The chemical problem on this ArpU family transcriptional regulator is a mixed surface. Helices set methionine, leucine and valine among charged side chains, with a loop alongside, so a binder has to cover greasy patches without stranding the charges next to them. The binder here is a nanobody, numbered sequentially along its chain, as is the target. All structures and outcomes are computed predictions, and none has been tested at the bench.

Target sequence: MGLFPELNEDQTIKNVKYYFEHEFPRLKARAHMDITSIQSPSFENVGSAGNTINTQENKVMDQLRAQELVVATYKTIKNCPDDYRYKTILKYRYLYGQSNIDTMEVAGYASTRYNECKNNACLYFAEAFADYYTMQVFI

Starting nanobody: QLQLVESGGGLVQAGGSMRLSCAASGSISFGVMGWHRQAPGKQRELVAAISNVGTYYDDSVKGRFTISRDNTKNTVYLQMNSLKVEDTAVYYCARYLSTFPGSGIYWGQGTQVTVSS

Folding the sequences together gives this model.
Amino acid sequence: MGLFPELNEDQTIKNVKYYFEHEFPRLKARAHMDITSIQSPSFENVGSAGNTINTQENKVMDQLRAQELVVATYKTIKNCPDDYRYKTILKYRYLYGQSNIDTMEVAGYASTRYNECKNNACLYFAEAFADYYTMQVFI
Amino acid sequence: QLQLVESGGGLVQAGGSMRLSCAASGSISFGVMGWHRQAPGKQRELVAAISNVGTYYDDSVKGRFTISRDNTKNTVYLQMNSLKVEDTAVYYCARYLSTFPGSGIYWGQGTQVTVSS
């Protein structure tokens, strides 16, 4: 036993890949909504009468959270070390949307080394991003 | 469970200023915090919200109200300037859960703001 709980690396890596492939595009879409347009006359009566939070207010909250996660994703990748090309791999693969083949070429790695470094980049990202959204799975 | 405690409300003359505080029992360094208000006989409405990267203001308060956050004190503020009688309401602090879609909300007990003409 060390200072940290034991990590289920395979599941953690899968969660990071799922985030970038399926969740991050949706977050970017939600974050691009202009908050001031939510207040336009067409949205003013979206909320219902009563004591519950209304649909328009939910859209505002969701957009603010999406913006926070998108910015945090960019900052987390920007702050990754690049000795093993973690920042380069994550940026080209998931921010620029390049293929694995093209990303391998930019990183300067052959297939086996690339896959190892990409997996380690995902593990690094999950640890660094943990305060914003939990992707780590522990044994 | 997260607790939110509002303070700073009271009586103020129209045109005056007031600062509300919302102390949280846990970290608020990320996620969305908001201020809502409920005037007598009216529905509760969102007044302002803040995250790490953005703010929201209802049109009725833009330019007059400022939401801010002090992460070292786990406190959210609402600075209210150029107060109007129609700003009279119970003001509630809210913490929004960071799930999609939708959210659970933690509410404070509220603080009364009364603006006299």

Each variant is compared with its parent, the best design up to that point.

## Positions 31 and 57

G31→R in CDR1 with Y57→H in CDR2 is predicted to be damaging. The glycine backbone hydrogen-bonds to target E68, whereas the arginine finds no lasting partner, and position 57 has none in either form. The nanobody shifts, and its F100 leaves target R30 and R65. A side chain at 31 may hinder the backbone's approach.

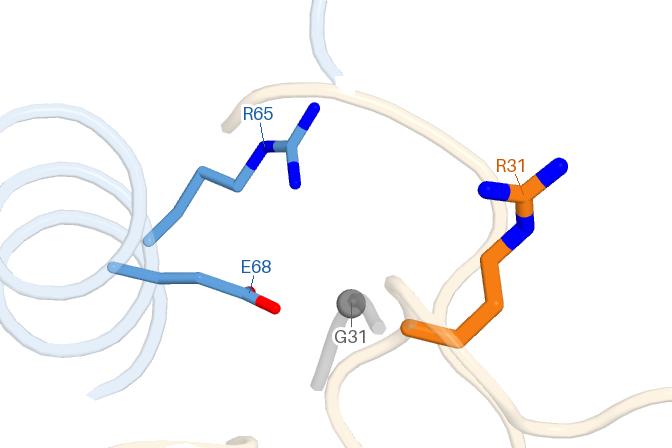
G31→R beside target R65 and E68, with the old residue gray, the new one orange and the target's residues blue. The close-ups each come from a single predicted structure, whose polar contacts are dashed; the discussion ignores those that don't recur across predictions.

## Positions 30 and 100

F30→R with F100→E is computed to be unfavorable. The arginine keeps phenylalanine's contacts with target D131 and Y132. In CDR3, however, F100 lies against target L27, R30, D62 and R65, and the glutamate only grazes that area. The lost aromatic packing probably outweighs the new bonds that nanobody R44 makes to target N54 and E57 in the shifted pose.

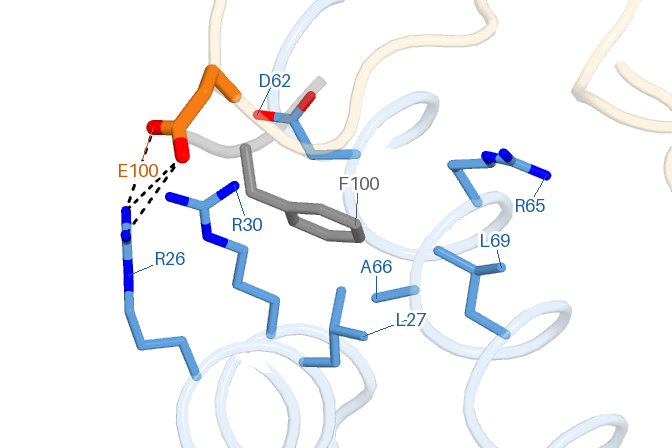
F100→E among target L27, R30, D62 and R65.

## Positions 51 and 99

Pairing S51→K with T99→E is predicted to be severely damaging. In the parent, S51 rests on target L64 and T99 has no stable contact. The variant cannot be placed reliably, so crowding of L64 by the long lysine is only a guess.

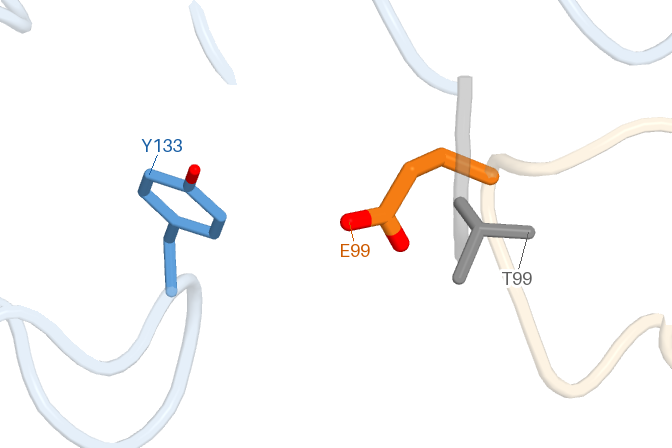
T99→E near target Y133, with the variant overlaid on the parent's pose.

## Positions 49 and 51

The swaps A49→R and S51→R are computed to be strongly unfavorable. The small originals sit against target M61 and L64, and no dependable binding mode emerges for the arginines. This hydrophobic patch likely offers neither room nor compensation for two large cations.

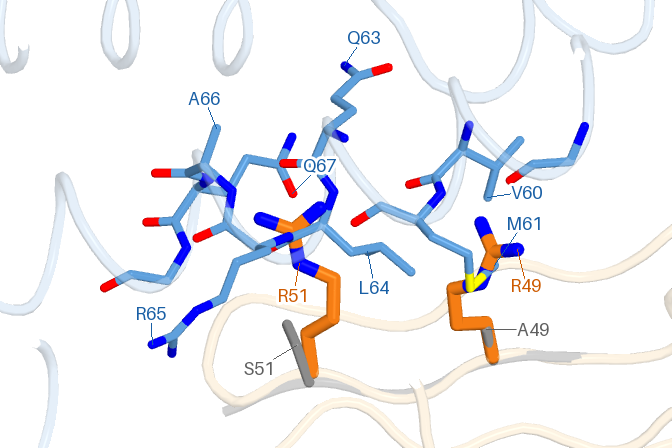
A49→R and S51→R overlaid on the parent's pose, near target V60, M61 and L64.

## Positions 96 and 98

Y96→L with S98→R is predicted to be tolerated, without gain, so the parent stays. Leucine keeps tyrosine's contact with target M61 and adds D62, suggesting that an aliphatic group can serve here. Position 98 remains marginal, brushing target D62 instead of R65. As the pose adjusts, nanobody F100 trades target R65 for R26.

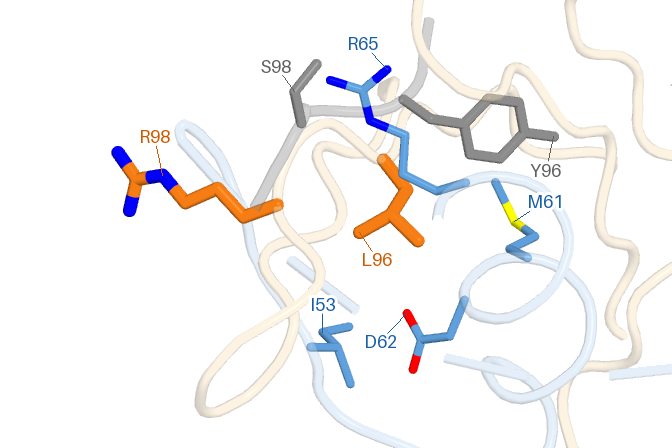
Y96→L and S98→R with target I53, M61, D62 and R65.

## Positions 53 and 55

The variant carrying V53→I and T55→V is computed to be unfavorable. Isoleucine meets target Q67, E68 and V71 just as valine does, and position 55 holds no steady contact either way. The nanobody moves and its F100 loses target R65, but the local contacts do not explain why.

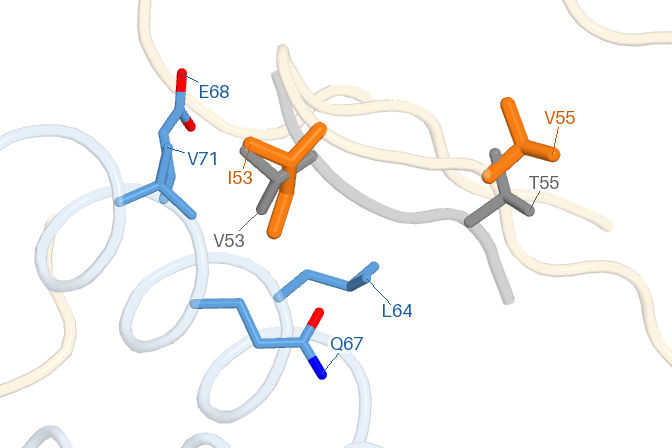
V53→I and T55→V with target L64, Q67, E68 and V71.

## Positions 32 and 98

Together, V32→Q and S98→D are predicted to be damaging. Valine nestles among target M61, L64 and R65. In the altered pose, glutamine gives up M61 and hydrogen-bonds to target E68, while the aspartate forms a salt bridge with R65. These polar bonds may not repay the lost hydrophobic contact and the cost of shedding water.

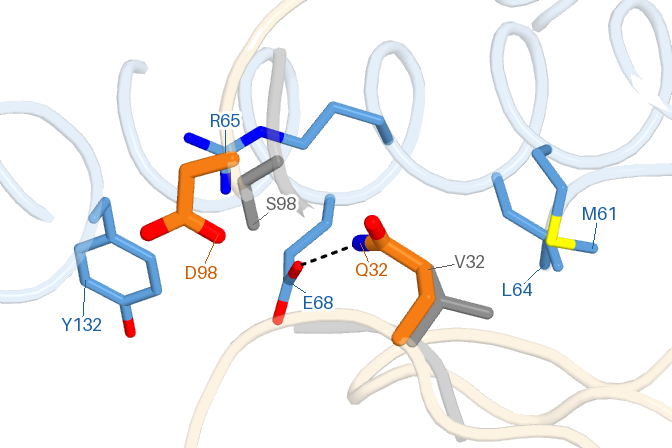
V32→Q and S98→D with target M61, L64, R65 and E68.

## Positions 51 and 55

S51→M plus T55→I is computed to be highly unfavorable. The modelled complex is too uncertain to show what replaces serine's contact with target L64. Methionine is neutral yet fares like lysine and arginine, which points to size as the trouble at 51, although each came with a second swap.

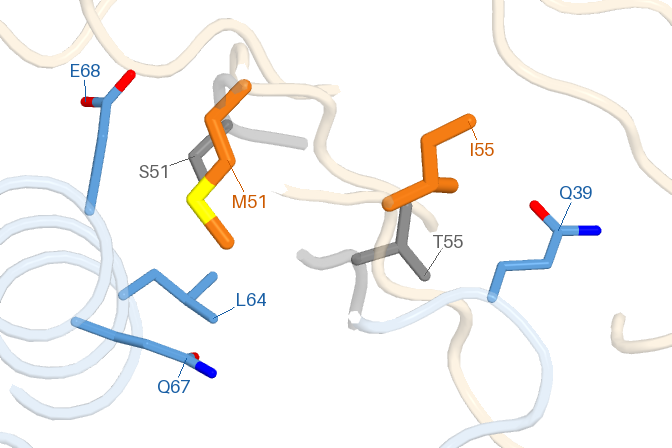
S51→M and T55→I near target Q39, L64, Q67 and E68.

## Positions 52 and 100

Combining N52→R with F100→I is predicted to be damaging. Position 52 exchanges a hydrogen bond to target E68 for one to Y132. Isoleucine merely skims target D62, leaving the rest of phenylalanine's site vacant. New framework bonds to target E57 do not make up the difference, and hydrophobicity alone seems insufficient at 100.

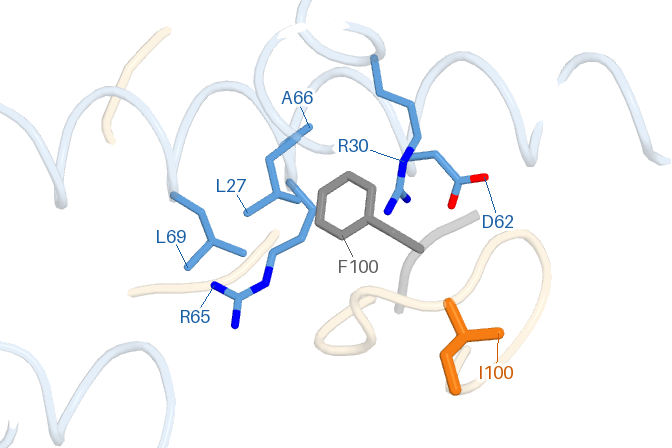
F100→I among target L27, R30, D62 and R65.

## Positions 31 and 32

G31→S and V32→T are together predicted to be very damaging. No trustworthy pose remains to inspect. In the parent, G31 bonds to target E68 and V32 covers target M61, L64 and R65. Serine may restrict a backbone that needs glycine's freedom, and threonine would bring a hydroxyl into a greasy spot.

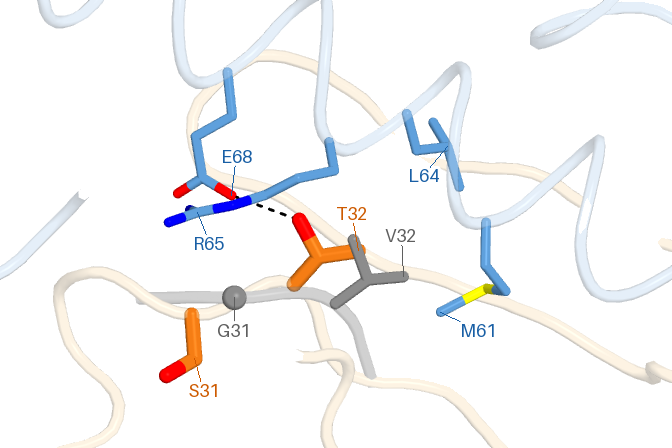
G31→S and V32→T near target M61, L64, R65 and E68.

## Positions 31 and 56

With G31→V and Y56→Q, the change is computed to be sharply unfavorable. The parent's contacts at stake are with target E68 and V60, respectively, and the variant's placement is unresolved. Every replacement of G31 has accompanied a setback, but removing the ring from V60 could also contribute.

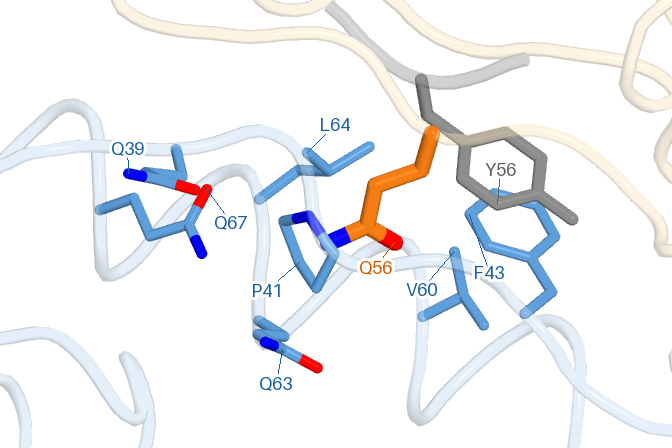
Y56→Q near target F43, V60, Q63 and L64.

## Positions 32 and 101

V32→I with P101→G is predicted to be advantageous, and this variant becomes the parent. Isoleucine retains target M61, L64 and R65, perhaps filling the space more fully. Proline has no steady contact, whereas the glycine backbone hydrogen-bonds to target D62, plausibly helped by added flexibility and a free amide NH. The nanobody resettles, with its F30 moving from target D131 to E68 and its W107 reaching target N51. Either swap could be responsible.

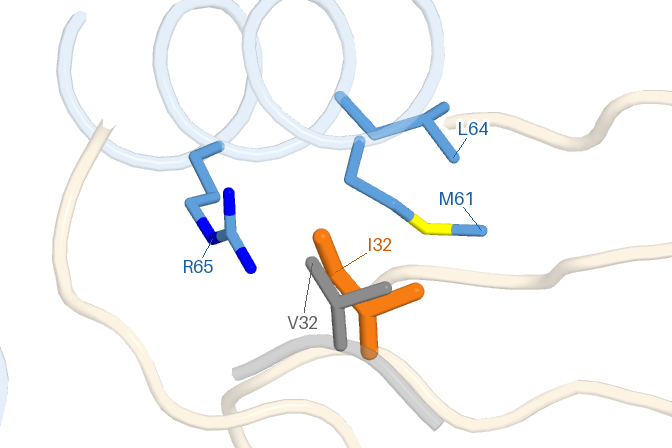
V32→I against target M61, L64 and R65.

## Positions 56 and 96

On this parent, Y56→F with Y96→T is computed to be strongly unfavorable. Phenylalanine keeps target V60 and adds I35. Y96 spans target I53 and M61, but threonine hardly reaches M61, and the nanobody also loses contacts to target E68 and N51. Since leucine was tolerated at 96 earlier, the short, polar threonine is the likelier culprit.

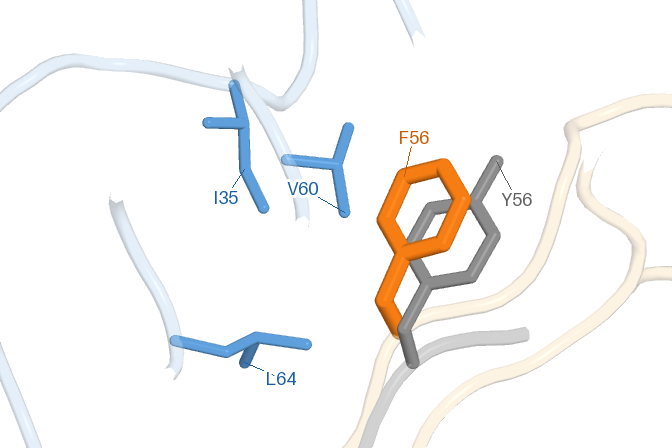
Y56→F with target I35, V60 and L64.

## Positions 55 and 105

The pair T55→S and I105→V is computed to be favorable, and both swaps carry forward. Position 55 stays at the fringe of target L64. Where isoleucine touches target I53, valine contacts both T52 and I53 and makes a backbone-to-backbone hydrogen bond with target N51. The smaller side chain may let CDR3 lie closer to this loop, though its effect is not isolated.

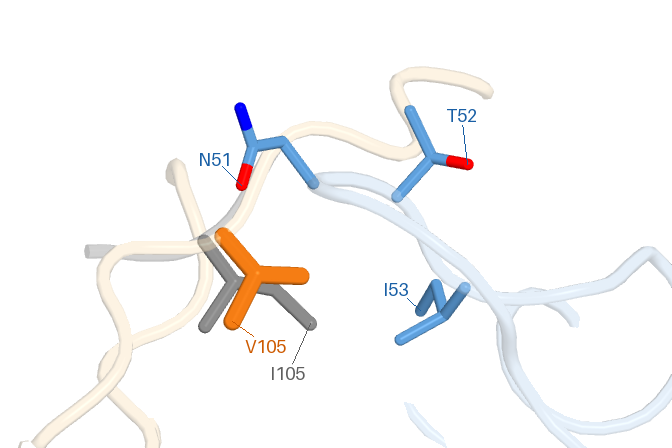
I105→V beside target N51, T52 and I53.

## Positions 30 and 97

F30→L with L97→D is predicted to be neutral, and the parent is kept. Phenylalanine leans on target E68 and Y132, while leucine only brushes D131 and Y132. Position 97 bonds to target R65 through its backbone with either side chain. Elsewhere, hydrogen bonds gained at target G47 and R65 appear to offset those lost at E68 and G50.

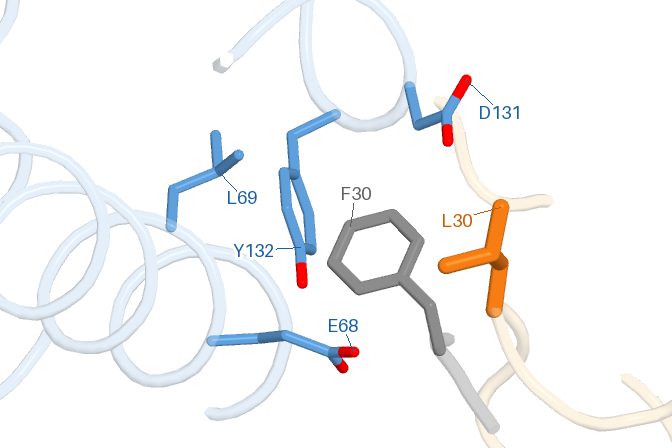
F30→L near target E68, L69, D131 and Y132.

## The best design and what the target asks for

The best design carries V32→I, T55→S, P101→G and I105→V. It is predicted to be far better than the start, with moderate confidence in the modelled interface.

Final nanobody: QLQLVESGGGLVQAGGSMRLSCAASGSISFGIMGWHRQAPGKQRELVAAISNVGSYYDDSVKGRFTISRDNTKNTVYLQMNSLKVEDTAVYYCARYLSTFGGSGVYWGQGTQVTVSS

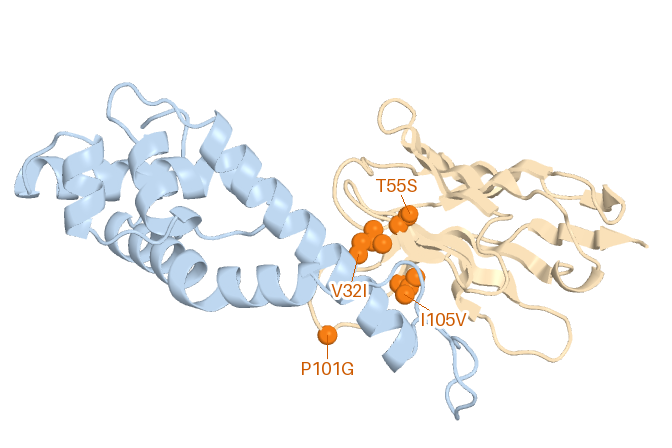
The final complex, with the target pale blue, the nanobody pale orange and the changed side chains as orange spheres.

The predictions favor nonpolar cover for target V60, M61 and L64, supplied by nanobody I32, L46, A49, Y56 and Y96. Position 32 does best with an aliphatic side chain, 96 with a sizeable hydrophobic one, and 100 with phenylalanine, which ends up among target L27, D62, R65, A66 and L69.

The neighboring charges are met largely by the nanobody's backbone: G31 and N52 bond to target E68, L97 and T99 to R65, and G101 to D62. Glycine is favored at 31 and 101. Along the target's loop from S48 to I53, nanobody R44, S103 and V105 pair backbone with backbone.

Because all swaps came in pairs, these preferences remain inferences. They argue against long side chains at 49 and 51, polar ones at 32, a short polar one at 96, and replacing G31 or F100. Here, a new salt bridge is not expected to make up for lost packing.